Minibinder variants against a cytochrome c domain-containing protein

Target, cytochrome c domain-containing protein: MRKHCFFTASWLTLMVVGHAMAEDRPFSSDTPQLEDGKRVYRQYCASCHGTQGEGMPNWEEQNALGELPAPPHGPEGHTWKHSDAMLYRIIAEGWRDSWNKTDRLTMPAYQEVLAPSEIRDVVNYLKTLWTQEQRRHQADESIENPFPIQTGIPPE

Starting binder: MLRLADLNLLSDEMIEEHELLAALLRAAGDDALMQELRDFVYGSRNNPEMPSEEFMQRFAELVQRQMAVLREYKRRQEAQ

Structure prediction before any mutation:
């Protein structure tokens, strides 16, 4: 006498749970600062980095001058690997890769266009594009490399 | 070789983002650069065979000029 029992419950139970846990790290996603960061992103960043941070489709391909196109800011890129201090500096001072044939900043410097609070707000907005695990990694990188302390902020 | 038609660089959604930048240039008082940006974006959209590298190089050149305008605009606003 043979019985075929279903064992569907034993092989499917937890695969979904493990993958879903990466998204539950708390951070404030509905604050006025995040709305301001989204506004700054749309006005100054999205034309190069895409409306959802997808970057240019060929972002890993150098041109004849050695320059890379705007990279993605989402999970597939490298942005979440950088500390708050590093991301702030790249936006404020701009960026060029050392192998480029010209001295042109392929990422423009925004420190004379955006207020320090706007740079912080857009960096915090970028975090909404990451998985919870990536946000955790980036927060750990930021412990010793936080946003710069603002001095000379206008009164009130 | 990748072409604009093969890439999502000038989708309707991306056009909206370019128009937000154009509005900033107009607010900054540079209607000529605003119109040059719009002519470039819409002209490129009507040329789907353009190499994507050409679009990105020409757009990068426009961005440098836009940053100069936006820096001056910020200076004027902070002086008020």
């Amino acid at each position: 006498m043979r019985k075929h029992c279903f064992f569907t419950a034993s092989w499917l139970t937890l695969m979904v749970v493990g993958h879903a846990m990466a998204e539950d790290r708390p951070f404030s996603s509905d604050t006025p600062q995040l709305e301001d960061g989204k506004r700054v992103y749309r006005q100054y960043c999205a034309s190069c980095h895409g409306t959802q941070g997808e970057g240019m489709p060929n972002w890993e391909e150098q041109n004849a001058l050695g320059e890379l196109p705007a990279p993605p800011h989402g999970p597939e890129g490298h942005t979440w690997k950088h500390s708050d201090a590093m991301l702030y500096r790249i936006i404020a001072e701009g960026w060029r890769d050392s192998w480029n044939k010209t001295d042109r900043l392929t990422m423009p410097a925004y420190q004379e266009v955006l207020a320090p609070s706007e740079i912080r707000d857009v960096v915090n907005y970028l975090k909404t594009l990451w998985t919870q695990e990536q946000r955790r990694h980036q927060a750990d990188e930021s412990i010793e490399n936080p946003f710069p302390i603002q001095t000379g902020i206008p009164p009130e | 070789m990748l072409r604009l038609a093969d890439l999502n660089l000038l989708s309707d959604e991306m056009i909206e983002e370019h128009e937000l930048l154009a509005a900033l240039l107009r607010a900054a008082g540079d209607d000529a650069l605003m119109q040059e940006l719009r002519d470039f974006v819409y002209g490129s959209r009507n040329n789907p065979e353009m190499p994507s590298e050409e679009f990105m190089q020409r757009f990068a050149e426009l961005v440098q000029r836009q940053m100069a305008v936006l820096r001056e605009y910020k200076r004027r606003q902070e002086a008020q």

All structures and effects of edits described here are computed predictions, not measurements.

1. What does p.Gln64Asp do in binder helix 3, where the glutamine rests against target Arg104? Prediction: It is expected to enhance affinity, and this candidate becomes the incumbent. Asp64 forms a salt bridge with Arg104, and this charge pairing probably explains the gain. Binder Glu17 also acquires a hydrogen bond to target Thr51.

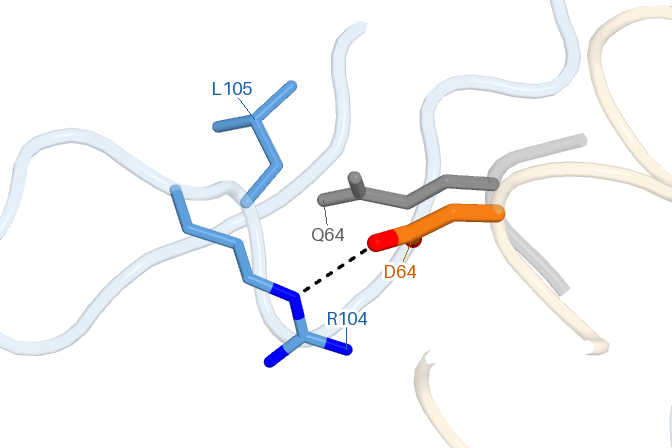
Edit p.Gln64Asp beside target Arg104 and Leu105, with the old side chain gray, the new one orange and target residues blue. Dashes in these pictures mark polar contacts in a single prediction; only those that persist from model to model count as bonds in the text.

2. Binder Glu78, late in helix 3, has no lasting target contact; how does p.Glu78Arg fare? Prediction: The edit is computed to be favorable and is kept. Arg78 hydrogen-bonds to the backbone of target Glu112 and forms a salt bridge with target Glu156. Removing a negative charge near these acidic residues may matter more than the new bonds.

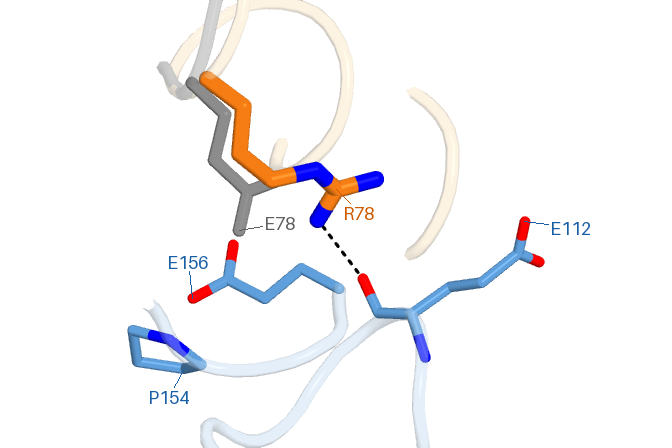
Edit p.Glu78Arg with target Glu112, Pro154 and Glu156.

3. What follows from p.Leu70Tyr in helix 3, where the leucine lies against target Tyr44 and Val113? Prediction: The candidate comes out far behind the incumbent. Tyr70 has the same partners, while binder Glu17 loses its hydrogen bond to target Thr51. The larger, more polar side chain may fit this hydrophobic patch poorly.

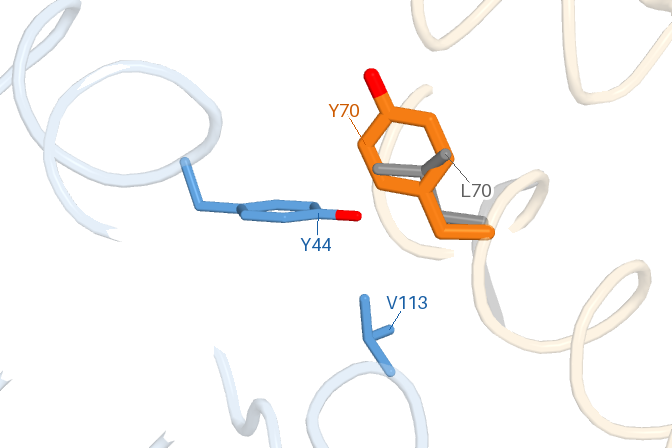
Edit p.Leu70Tyr with target Tyr44 and Val113.

4. Binder Glu13 in helix 1 contacts target Thr51; what is the effect of p.Glu13Met? Prediction: Affinity is expected to fall sharply, and the incumbent stays. The binder cannot be placed reliably, so its new contacts are unknown. This site may need a polar or acidic side chain.

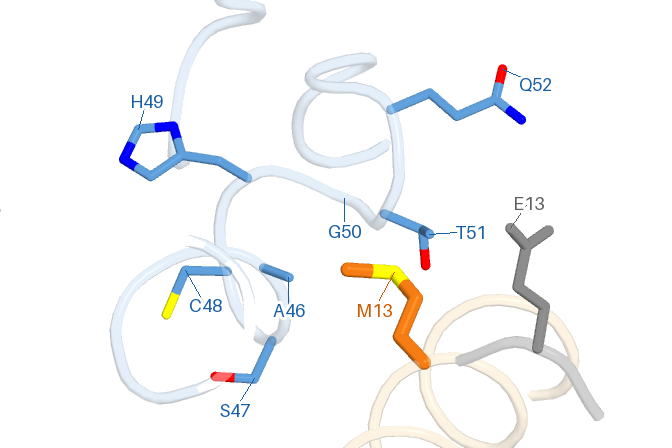
Edit p.Glu13Met, overlaid on the incumbent's pose, near target Gly50, Thr51 and Gln52.

5. Binder Glu17 in helix 1 pairs with target Arg42 and contacts Ala46 and Thr51, while in helix 3 Leu62 has no stable partner and Asp64 pairs with target Arg104. What happens with p.Glu17Ala, p.Leu62Ala and p.Asp64Gln together? Prediction: The set is computed to be strongly unfavorable and is dropped. No dependable binding arrangement emerges. Giving up the salt bridges plausibly contributes, but the loss cannot be assigned to one edit.

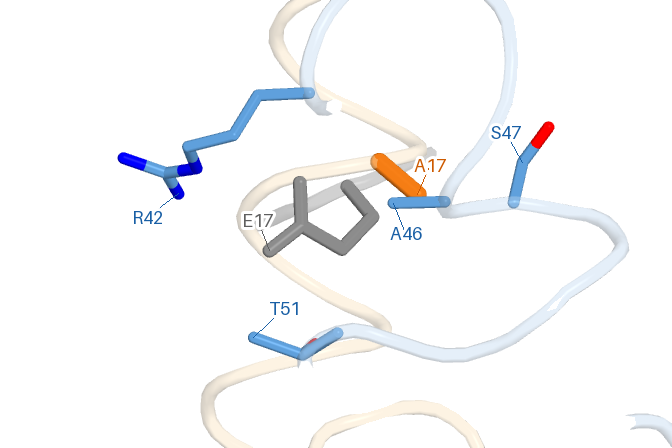
Edit p.Glu17Ala, overlaid on the incumbent's pose, with target Arg42, Ala46, Ser47 and Thr51.

6. How does p.His18Ser compare, given that this helix 1 histidine leans on target Ser47? Prediction: It comes out far behind the incumbent. Ser18 keeps no regular contact with the target, and the hydrogen bond from binder Glu17 to target Thr51 disappears. Serine is probably too short to span the gap that the ring fills.

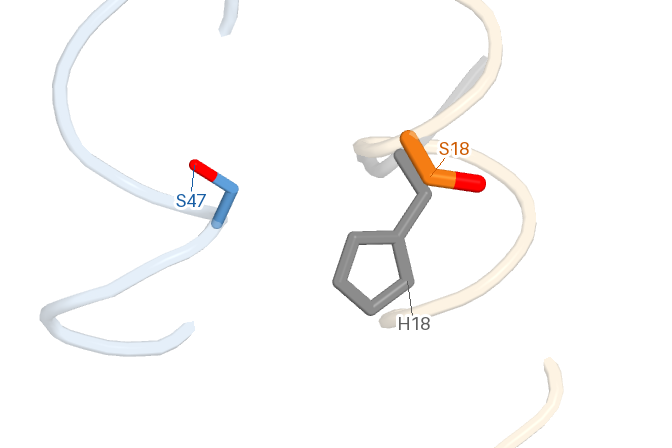
Edit p.His18Ser with target Ser47.

7. Binder Met14 in helix 1 lies over target Ser47 and Gly50; what comes of p.Met14Asn? Prediction: Expected affinity is essentially unchanged, so the incumbent remains. Asn14 hydrogen-bonds to both the backbone and side chain of target Thr51, and binder Leu2, Leu7 and Leu9 gain contacts. These additions may offset the lost methionine packing.

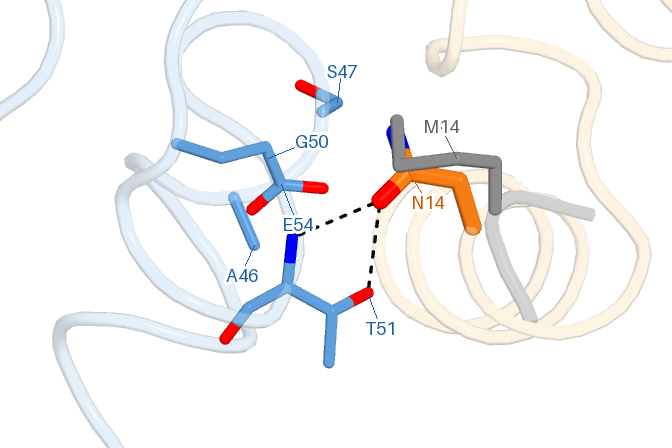
Edit p.Met14Asn with target Ser47, Gly50 and Thr51.

8. What does p.Phe59Val do in helix 3, where the ring covers target Ser47 and Cys48? Prediction: It is expected to reduce affinity greatly and is not kept. Val59 meets target Met56 instead, and the binder shifts, gaining a contact with target Pro108 but losing contacts made by its own Leu7, Met14 and Leu24. A short, branched side chain probably lacks the reach to hold the original arrangement.

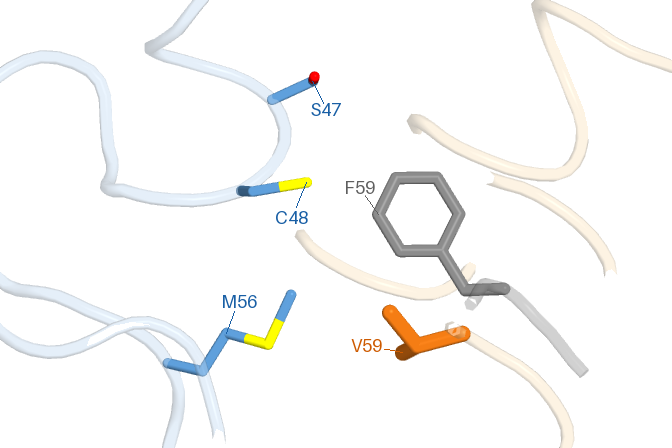
Edit p.Phe59Val with target Ser47, Cys48 and Met56.

9. In binder helix 3, Glu53 grazes target Asn63, Ala60 grazes target Arg104, and Asp64 pairs with that arginine. How do p.Glu53Leu, p.Ala60Lys and p.Asp64Glu fare together? Prediction: The combination is computed to be unfavorable and is set aside. Leu53 reaches target Glu61, and Lys60 hydrogen-bonds to the backbone of target Thr106. Glu64 touches Arg104 without a salt bridge, a possible cause of the decline, though the edits are not separated.

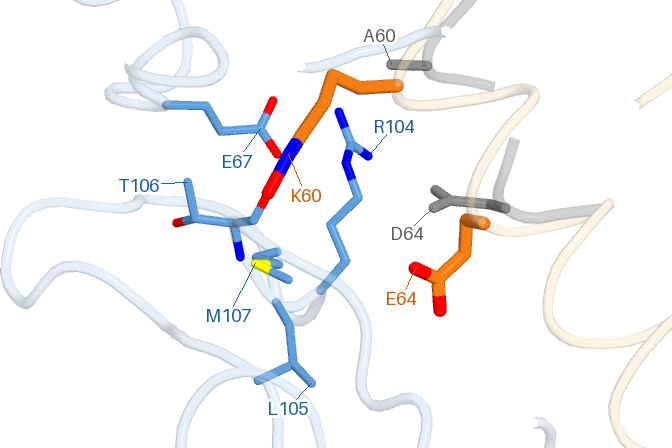
Edits p.Ala60Lys and p.Asp64Glu with target Glu67, Arg104 and Thr106.

10. Binder Glu16 in helix 1 only brushes target Arg42; what results from p.Glu16Val? Prediction: The candidate comes out behind, and Glu16 stays. Val16 makes similarly faint contact, so the contacts do not explain the result. Longer-range attraction between glutamate and arginine may be what is lost.

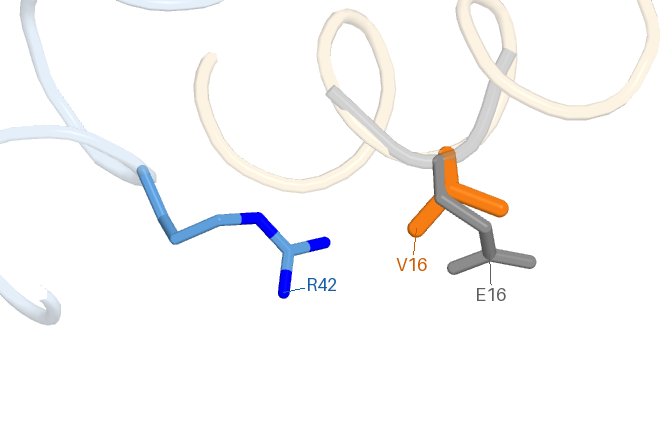
Edit p.Glu16Val with target Arg42.

11. What about p.Asp64Gly, at the helix 3 aspartate that pairs with target Arg104? Prediction: A large reduction in affinity is expected, and the incumbent stands. Gly64 has no persistent target contact, and binder Glu17 loses its hydrogen bond to target Thr51. The missing salt bridge is a likely cause, and glycine's flexibility may also destabilize the helix.

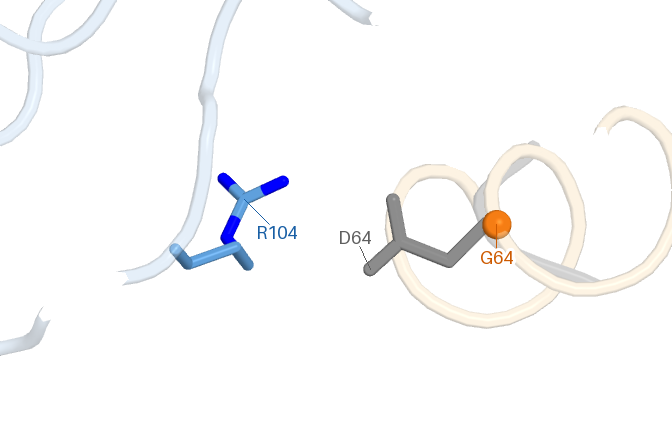
Edit p.Asp64Gly with target Arg104.

12. How does p.Met14Ile perform where the binder's methionine meets target Ser47 and Gly50? Prediction: It is computed to be unfavorable and is not adopted. Ile14 contacts target Gly50 and Thr51 but not Ser47, and the hydrogen bond to Thr51 passes from binder Glu17 to Glu13. Isoleucine seems to offer neither methionine's reach nor asparagine's compensating hydrogen bonds.

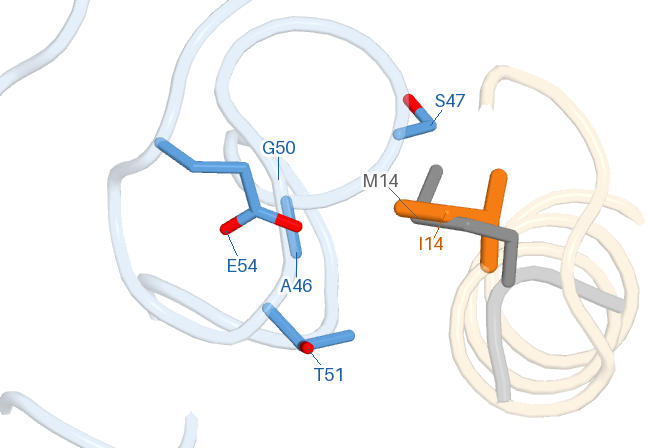
Edit p.Met14Ile with target Ser47, Gly50 and Thr51.

13. Leu7, in a binder loop, rests on target Pro57; what is the effect of p.Leu7Val? Prediction: This candidate comes out far ahead and becomes the incumbent. Val7 retains the proline contact, and the binder's Met56 now reaches Pro57 too. The smaller side chain may let the surfaces settle closer, although the contacts hardly account for so large a gain.

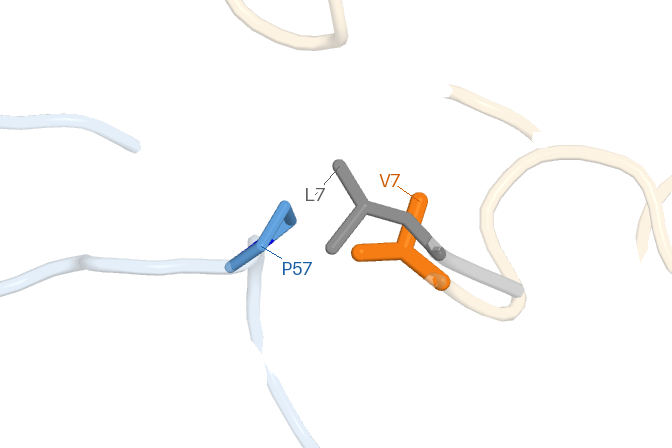
Edit p.Leu7Val with target Pro57.

14. What happens with p.Ala60Glu in helix 3, where the alanine just reaches target Arg104? Prediction: The edit is computed to be highly unfavorable, so Ala60 stays. Glu60 forms a salt bridge with Arg104 but also sits near target Glu67, and repulsion probably outweighs the attraction. Among other shifts, binder Met56 leaves target Pro57 and binder Glu17 loses its hydrogen bond to target Thr51.

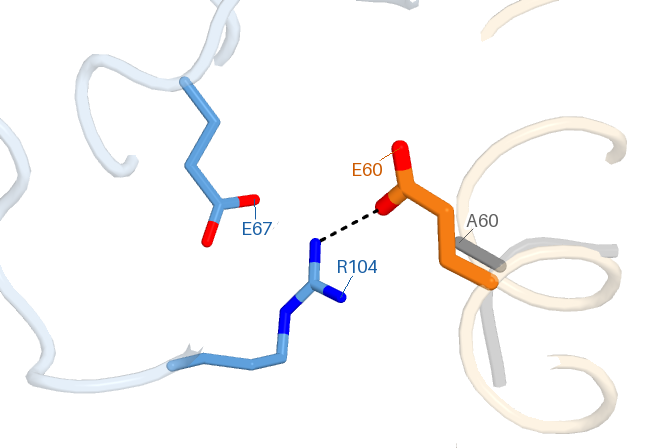
Edit p.Ala60Glu with target Glu67 and Arg104.

15. Binder Glu17 engages target Arg42, Ala46 and Thr51, while in helix 3 Ser52 skims target Pro57 and Val63 skims target Cys48 and Pro108. What do p.Glu17Val, p.Ser52Val and p.Val63His do together? Prediction: They are expected to enhance affinity, and all enter the incumbent. Val17 sits against target Ala46 and Ser47, Val52 against Pro57, and His63 against Cys48. Binder Glu13 takes over the Arg42 salt bridge and Thr51 hydrogen bond, while binder Met14, Met56 and Phe59 shed some contacts. New packing with the polar links preserved may explain the gain, but no single edit can be credited.

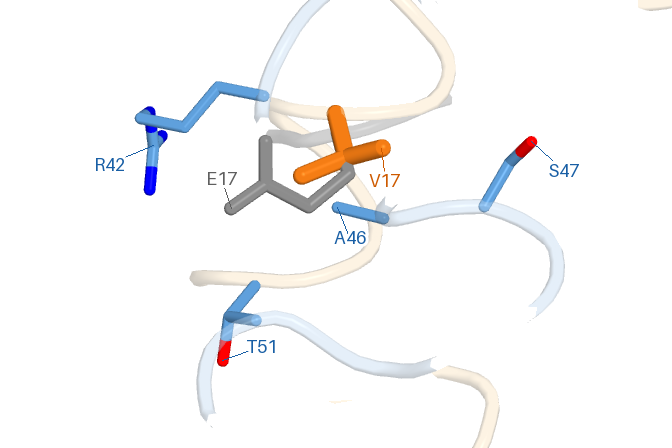
Edit p.Glu17Val with target Arg42, Ala46, Ser47 and Thr51.

16. Binder Arg78 now bonds only to the backbone of target Glu112; how does p.Arg78His compare? Prediction: It comes out about level with the incumbent, which is retained. His78 has no consistent target contact, suggesting that the hydrogen bond adds little and that avoiding an acid here matters more.

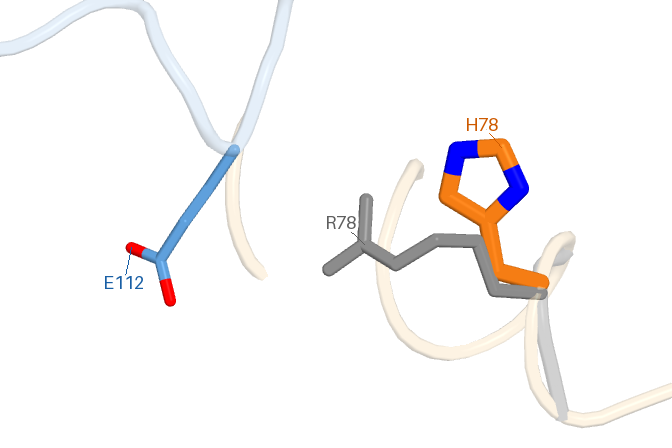
Edit p.Arg78His with target Glu112.

17. What follows from p.Ala60Gln, at the binder alanine that lightly touches target Arg104? Prediction: The edit is computed to be roughly neutral and is not carried forward. Gln60 lies against Arg104 and hydrogen-bonds to it, while binder Asp64 loses its packing there, perhaps an even trade. Tolerance of this uncharged counterpart of glutamate suggests that charge, rather than size, counts against Glu60.

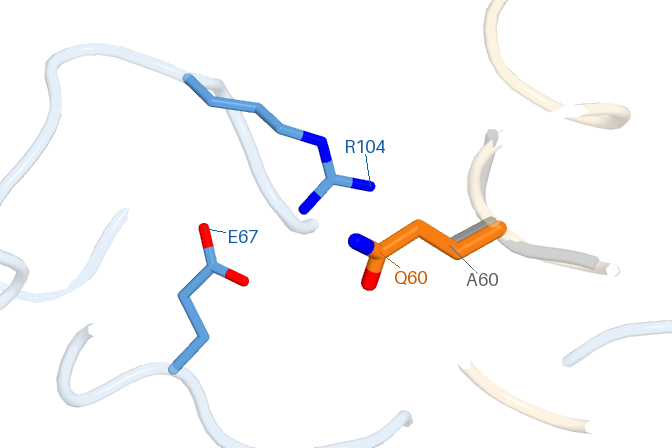
Edit p.Ala60Gln with target Glu67 and Arg104.

18. The binder's loop residue Leu9 touches target Pro57, its Gln35 in helix 2 has no regular partner, and its Phe59 meets target Ser47. How do p.Leu9Ile, p.Gln35His and p.Phe59Arg fare together? Prediction: Little change in affinity is expected, and the incumbent stays. Ile9 keeps the proline contact, His35 remains unengaged, and Arg59 hydrogen-bonds to the Ser47 backbone while lying against target Cys48. Packing grows elsewhere, but binder Glu13 loses its salt bridge to target Arg42. Arginine may supply the reach that valine lacks, though opposing effects could be cancelling.

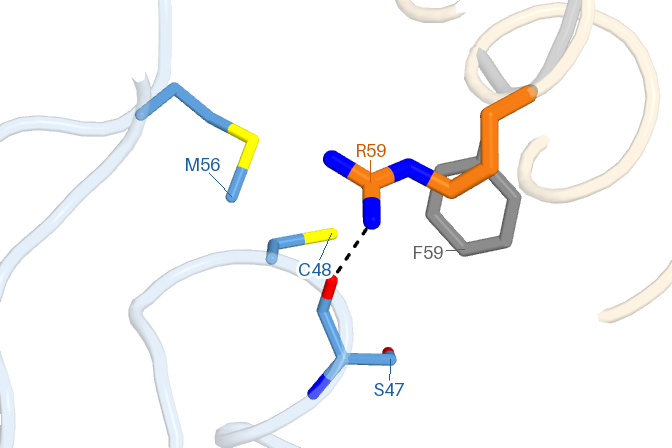
Edit p.Phe59Arg with target Ser47, Cys48 and Met56.

The best design overall is candidate 15, which comes out far ahead of the start in the prediction and has a confidently modelled interface. It carries p.Leu7Val, p.Glu17Val, p.Ser52Val, p.Val63His, p.Gln64Asp and p.Glu78Arg.

Final binder: MLRLADVNLLSDEMIEVHELLAALLRAAGDDALMQELRDFVYGSRNNPEMPVEEFMQRFAELHDRQMAVLREYKRRQRAQ

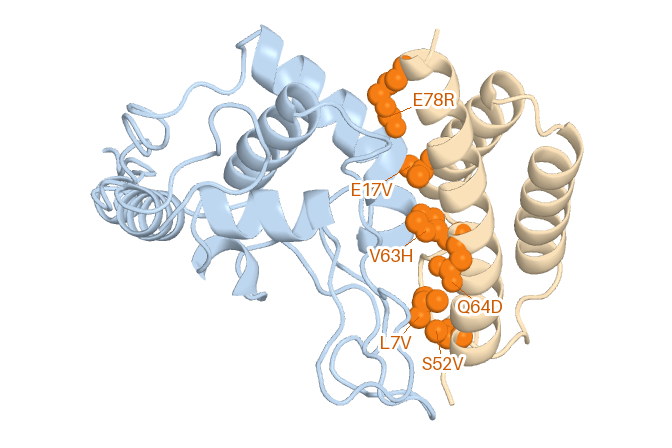
The final complex, with the target pale blue, the binder pale orange and side chains that differ from the start as orange spheres.

What does this target want from a binder? The predictions favor acidic side chains facing its arginines: binder Asp64 at target Arg104, and binder Glu13 and Glu16 at target Arg42. They also favor compact hydrophobic residues around target Pro57, supplied by binder Val7, Leu9 and Val52.

Along target Ala46 to Cys48, the favored binder surface combines Met14, Val17, Phe59 and His63, with histidine retained at 18. Asparagine is tolerated at 14, while the support for Val17, Val52 and His63 is only as a group. Further along helix 3, binder Met67 covers target Pro108 and Tyr110, and binder Leu70 meets target Val113.

On the binder, the predictions argue against glutamate at 60 or 78, near the target's own acids, and against hydrophobic replacements for Glu13 or Glu16. They also disfavor short side chains at 18 or 59, isoleucine at 14, glycine at 64 and tyrosine at 70.